# Editing a minibinder against pyridoxamine 5'-phosphate oxidase

Target, pyridoxamine 5'-phosphate oxidase from Alcaligenaceae: MSEQSELLKHLQQLLRSKRSASFATLTNQGEPFVSMVPFAIDTQHAHFVIHISEFAAHTRYLLQRPTASLMLCTSEEEDKPVHDLSRVTFQVNAIAQERGTTSWAYYRDVYLNRFPDVEFMTHFKDFNFFALEITRIRQVAGFGAAKTLDVSEVQSLIKTL

Starting design, a 94-residue minibinder: SNYEKFMALAEEMLKLHEEMTEEMEEIRDKGDDEEAYEKLNEKYLKKFKKLDKQKAKYVKAGADETGDDDSEDVKFLKKLLNKLQLYIYQIFFF

The site on the target included a hydrophobic patch (Phe120, Met121, Phe124 and Phe127) beside Lys125 and Asp126, and a loop carrying Glu54 and Phe55 that led to Arg60. Three binder helices faced it. All structures and outcomes were computed, with effects inferred by comparing predicted interfaces, and nothing was measured. Each mutant was made from the working design, the best one so far.

## 1. Tyr37Leu

The predicted binding outcome for Tyr37Leu, relative to the starting design, was a gain. On the binder's second helix, leucine lay against the target's Arg60, as tyrosine had. The binder's Arg28 now also met Arg60, its Asn41 hydrogen-bonded to the target's Phe55 backbone, and its Gln90 reached the target's Met121. The smaller side chain may have let its neighbours settle closer. Leu37 was carried forward.

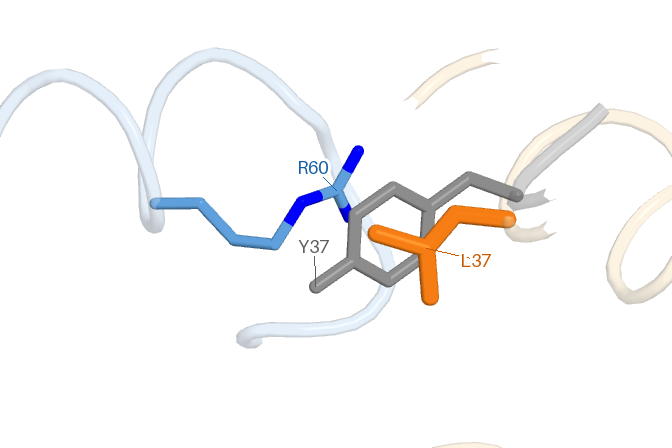
Tyr37Leu beside the target's Arg60, with the old side chain gray, the new one orange and target residues blue. Throughout, dashed lines are the polar contacts of just the one model drawn; only those that persist from model to model count as bonds in the text.

## 2. His17Met

In our computational screen, His17Met was predicted to weaken binding greatly. Histidine, on the first helix, had rested against the target's Phe124 and hydrogen-bonded to Asp126. Methionine could not supply that bond, and the mutant could not be placed reliably on the target.

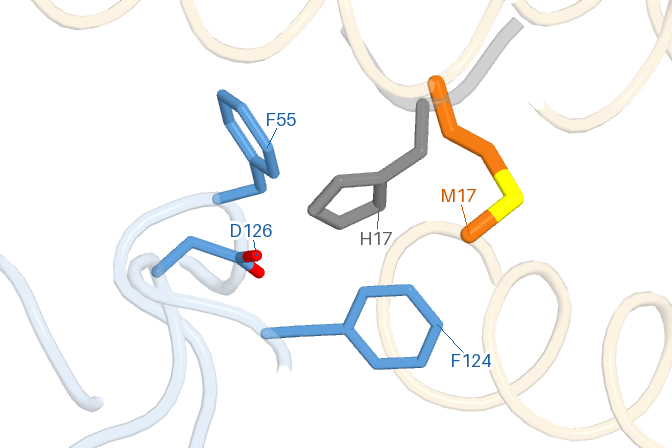
His17Met with the target's Phe55, Phe124 and Asp126.

## 3. Glu25Arg

The Glu25Arg mutant was predicted to associate less readily than the working design. Reversing this first-helix charge traded a salt bridge to the target's Lys125 for one to Glu54. The binder's Arg28 lost its own bridge to Glu54, and its Leu37 and Asn41 lost their contacts. This rearrangement apparently outweighed new contacts between the binder's Tyr87 and the target's Asp126 and Phe127.

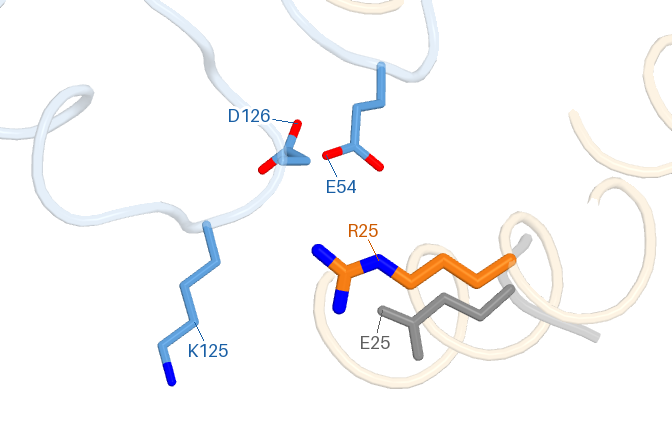
Glu25Arg with the target's Glu54, Lys125 and Asp126.

## 4. Asp32Asn

For Asp32Asn, the modelled result was a loss against the working design. This loop aspartate had only grazed the target's Asn28, Arg60 and Gln64. Asparagine made no lasting contact, and the binder's Arg28 left Arg60. A negative charge may have helped near these arginines, though such faint contacts explained little.

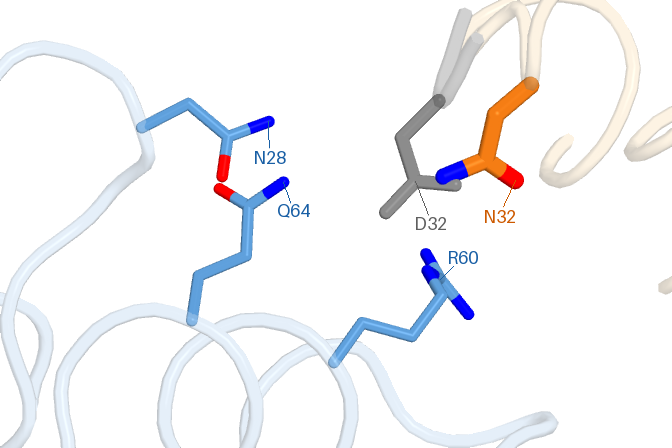
Asp32Asn with the target's Asn28, Arg60 and Gln64.

## 5. Tyr87Leu

Our screen predicted that Tyr87Leu would strengthen binding. In the working design, this third-helix tyrosine had touched the target's Phe120 and Phe124. Leucine reached both, plus Met121 and Phe127, although the binder's Ile91 lost Phe127. A wholly nonpolar side chain probably suited the patch better than one bearing a hydroxyl. Leu87 was kept.

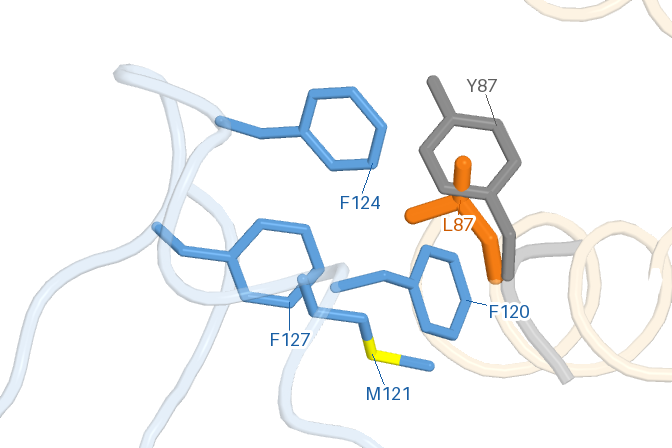
Tyr87Leu with the target's Phe120, Met121, Phe124 and Phe127.

## 6. Arg28Asp + Leu40Glu + Gln90Glu

The Arg28Asp + Leu40Glu + Gln90Glu mutant was expected to bind less well than the working design. Asp28 gave up arginine's contacts with the target's Glu54 and Arg60, and Glu40 lost leucine's light touch on Phe55. Glu90 stayed against the target's Met121 and Phe127 but lost glutamine's hydrogen bond to the His51 backbone. Acids near an acidic residue and nonpolar surfaces were plausibly unfavorable, but no single edit could be blamed.

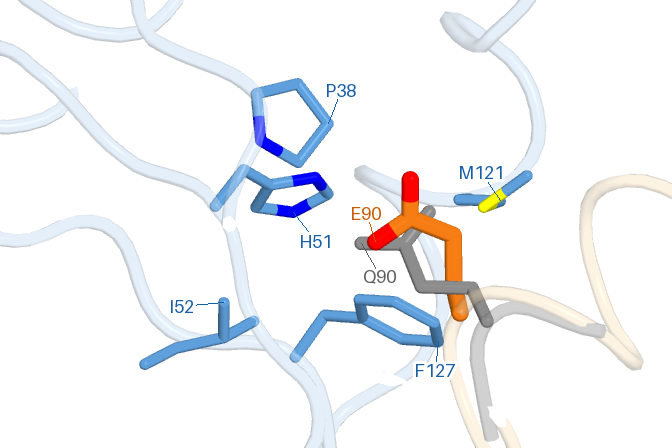
Gln90Glu with the target's Pro38, His51, Ile52, Met121 and Phe127.

## 7. Lys83Gly + Leu84Phe + Phe94Ser

Compared with the working design, Lys83Gly + Leu84Phe + Phe94Ser gave a predicted gain. On the third helix, Gly83 largely gave up lysine's contact with the target's Phe120, while Phe84 met Phe124 where leucine had only skimmed Phe120. At the binder's C-terminus, Ser94 exchanged phenylalanine's packing against the target's Met36 and Pro38 for a backbone-to-backbone hydrogen bond with Met36. Either new contact could have helped, but the edits were not tested separately. All three were carried forward.

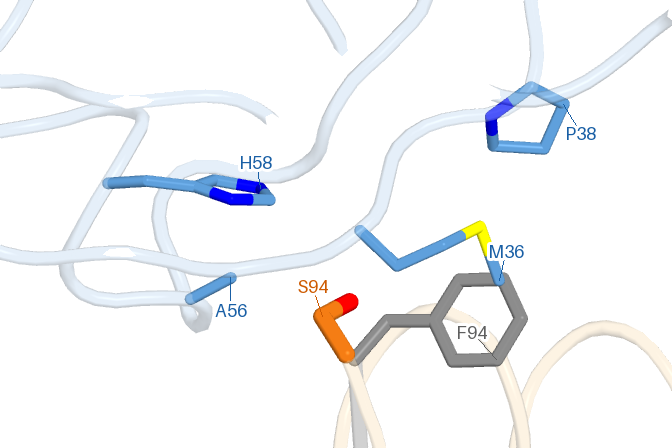
Phe94Ser with the target's Met36, Pro38, Ala56 and His58.

## 8. Met24Gln + Asn41Val + Phe84Lys

In the calculations, Met24Gln + Asn41Val + Phe84Lys weakened binding sharply. Gln24 kept methionine's contact with the target's Phe55 but lost Glu54. Val41 could not reproduce asparagine's hydrogen bond to the Phe55 backbone. Lys84 left the target's Phe124 and only brushed Phe120, putting a charge beside the hydrophobic patch. Both parts of the site were disturbed, and each edit's share remained unknown.

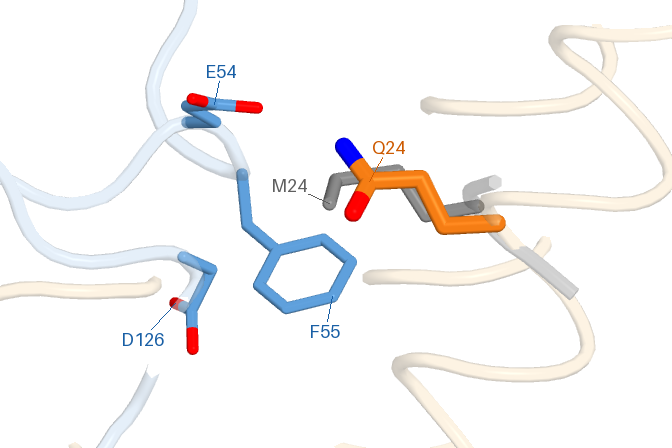
Met24Gln with the target's Glu54, Phe55 and Asp126.

## 9. Met20Ala

The Met20Ala mutant was predicted to associate about as readily as the working design. Alanine, on the first helix, still touched the target's Phe55. The binder's Leu40 now met that ring too, perhaps compensating, while its Gln90 lost the target's Phe127. A long side chain seemed unnecessary, but Met20 stayed.

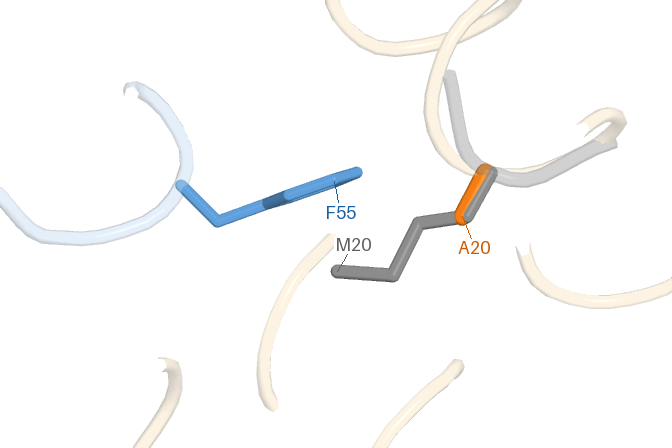
Met20Ala with the target's Phe55.

## 10. His17Val

The computed outcome for His17Val was a large loss against the working design. Short, branched valine had neither histidine's ring for the target's Phe124 nor a donor for Asp126. As with methionine, no dependable binding arrangement emerged.

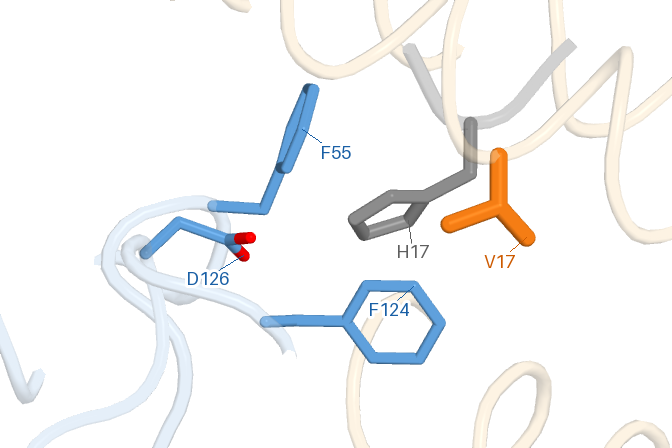
His17Val with the target's Phe55, Phe124 and Asp126.

## 11. Leu87Phe

In our screen, Leu87Phe was predicted to leave binding about the same. Both side chains contacted the target's Met121, Phe124 and Phe127. The binder's Ile91 gained the target's Ser53, while its Gln90 lost Phe127. A ring evidently fitted, suggesting that tyrosine's drawback had been its hydroxyl, although the design had changed in between. Leu87 remained.

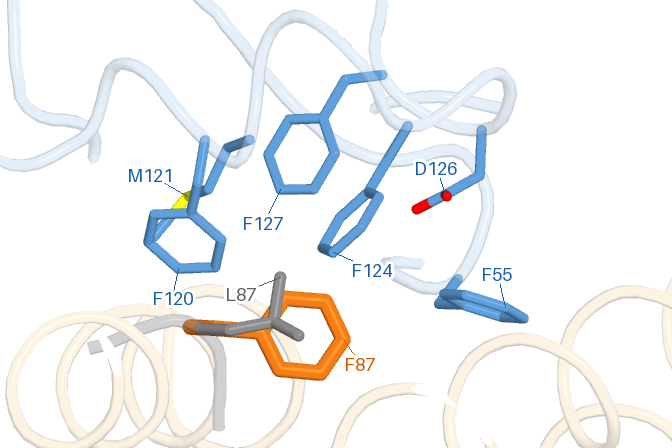
Leu87Phe with the target's Phe55, Phe120, Met121, Phe124, Asp126 and Phe127.

## 12. Arg28Gln

The Arg28Gln mutant was expected to bind about as well as the working design. This first-helix arginine had formed a salt bridge with the target's Glu54 while lying against the like-charged Arg60. Glutamine scarcely reached either, so losing an attraction and a repulsion may have cancelled out. Arg28 was retained.

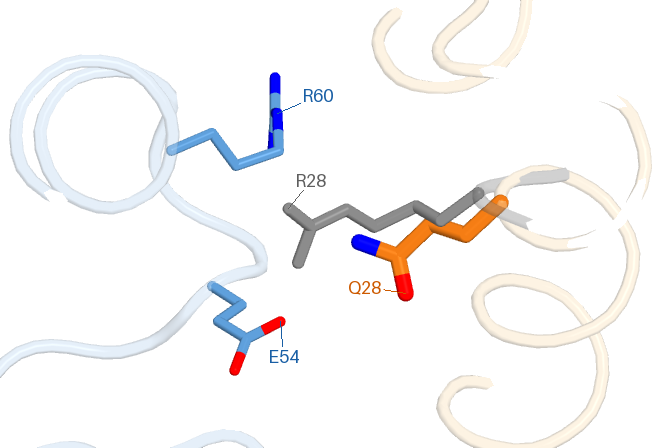
Arg28Gln with the target's Glu54 and Arg60.

## 13. Asn41Lys

Against the working design, Asn41Lys was a predicted gain. On the second helix, lysine preserved asparagine's hydrogen bond to the target's Phe55 backbone and added packing against that residue. The binder's Leu14 gained the target's Phe120 and its Gln90 gained Ile52, while its Phe84 lost Phe124. A longer donor with a hydrocarbon stem apparently justified bringing positive charge near the target's Arg60. Lys41 was carried forward.

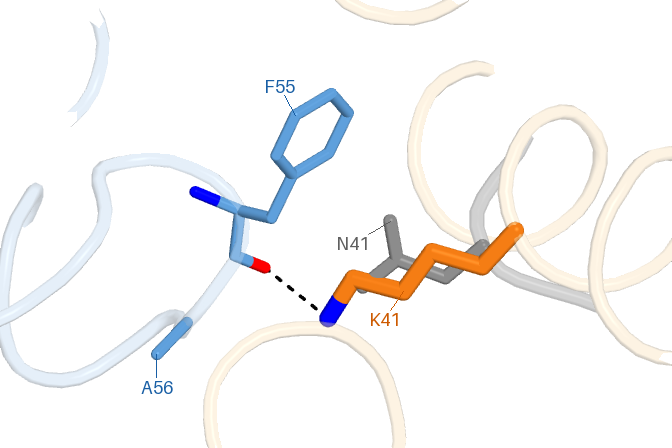
Asn41Lys with the target's Phe55 and Ala56.

## 14. His17Gln

Our calculations predicted that His17Gln would weaken binding severely. Glutamine could in principle have replaced histidine's hydrogen bond to the target's Asp126, yet this mutant also lacked a trustworthy placement. Polarity alone seemed insufficient: histidine probably mattered for combining a donor with a flat ring against the target's Phe124.

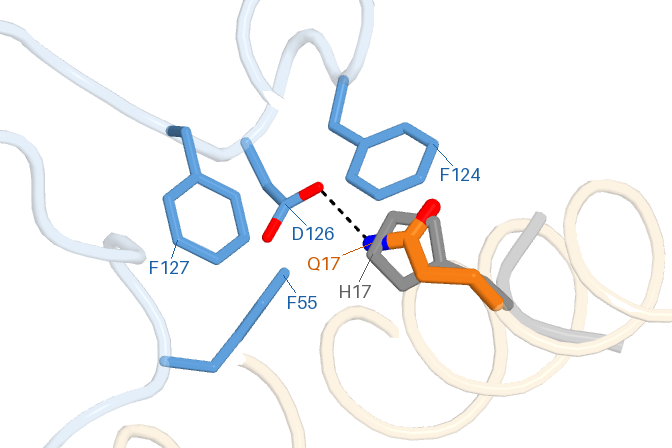
His17Gln with the target's Phe55, Phe124, Asp126 and Phe127.

## 15. Arg28Lys

The Arg28Lys mutant was modelled to associate about as readily as the working design. Lysine kept the salt bridge to the target's Glu54 and moved clear of Arg60. However, the binder's Glu25 lost its bridge to the target's Lys125 and approached the like-charged Glu54, possibly offsetting any benefit. Arg28 stayed.

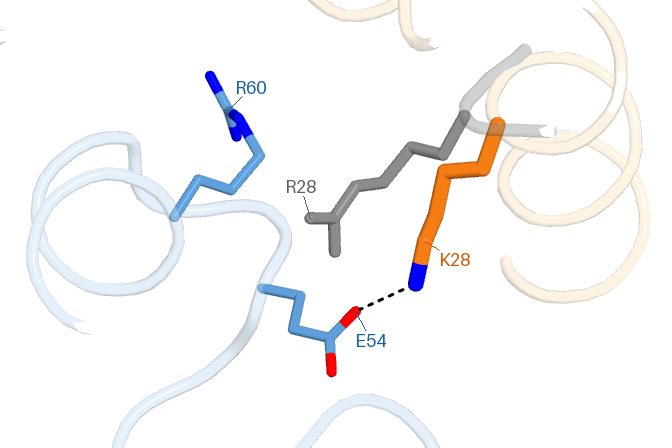
Arg28Lys with the target's Glu54 and Arg60.

## 16. Met20Trp

The predicted outcome for Met20Trp was a loss relative to the working design. Tryptophan still met the target's Phe55, but contacts shifted along the binder's first helix. Its Glu25 and Arg28 moved onto Phe55 and its Thr21 reached the target's Asp126, while Met24 lost the target's Glu54 and Glu25 lost Lys125. Since alanine had been tolerated, excess bulk was the likely cause.

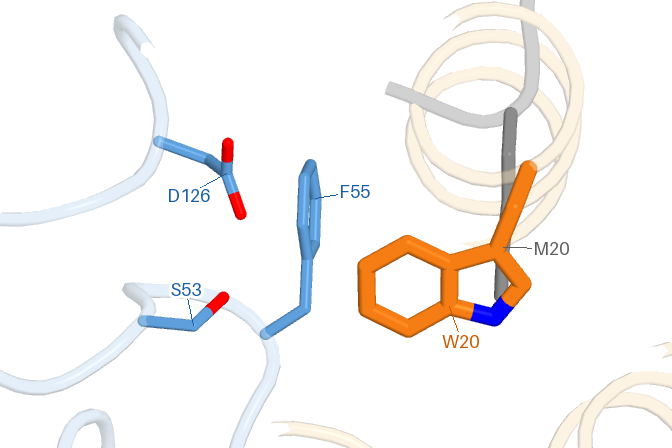
Met20Trp with the target's Ser53, Phe55 and Asp126.

## The final design

The best design overall carried Tyr37Leu + Asn41Lys + Lys83Gly + Leu84Phe + Tyr87Leu + Phe94Ser. It was predicted to bind far better than the start, with a confidently modelled interface.

Final sequence: SNYEKFMALAEEMLKLHEEMTEEMEEIRDKGDDEEALEKLKEKYLKKFKKLDKQKAKYVKAGADETGDDDSEDVKFLKKLLNGFQLLIYQIFFS

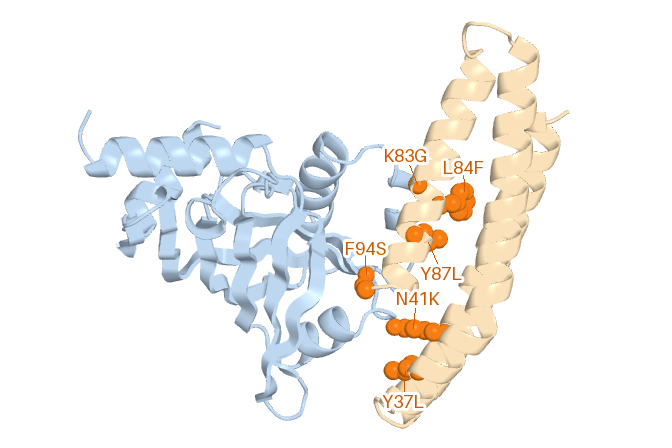
The whole final complex, with the target pale blue, the binder pale orange and side chains that differ from the start as orange spheres.

## What this target wants from a binder

The predictions favored histidine at binder position 17, against the target's Phe124 and Asp126. The target's hydrophobic patch preferred leucine or phenylalanine at binder position 87, flanked in the final model by the binder's Leu14 and Phe84. The binder's Gln90 added a hydrogen bond to the target's His51 backbone. Gly83, Phe84 and Ser94 were supported only as a set.

Around the target's Phe55, the predictions favored a long hydrogen-bond donor, lysine, at binder position 41 and methionine or alanine at 20, with the binder's Met24 and Ile91 also contacting that residue. Leucine was preferred to tyrosine at binder position 37, beside the target's Arg60. Binder position 28 accepted arginine, lysine or glutamine, so its salt bridge appeared optional.

Above all, the predictions argued against replacing the binder's His17. They also disfavored tryptophan at 20, arginine at 25 and asparagine at 32. Acids at 28, 40 and 90 fared poorly together, as did the combination of Gln24, Val41 and Lys84.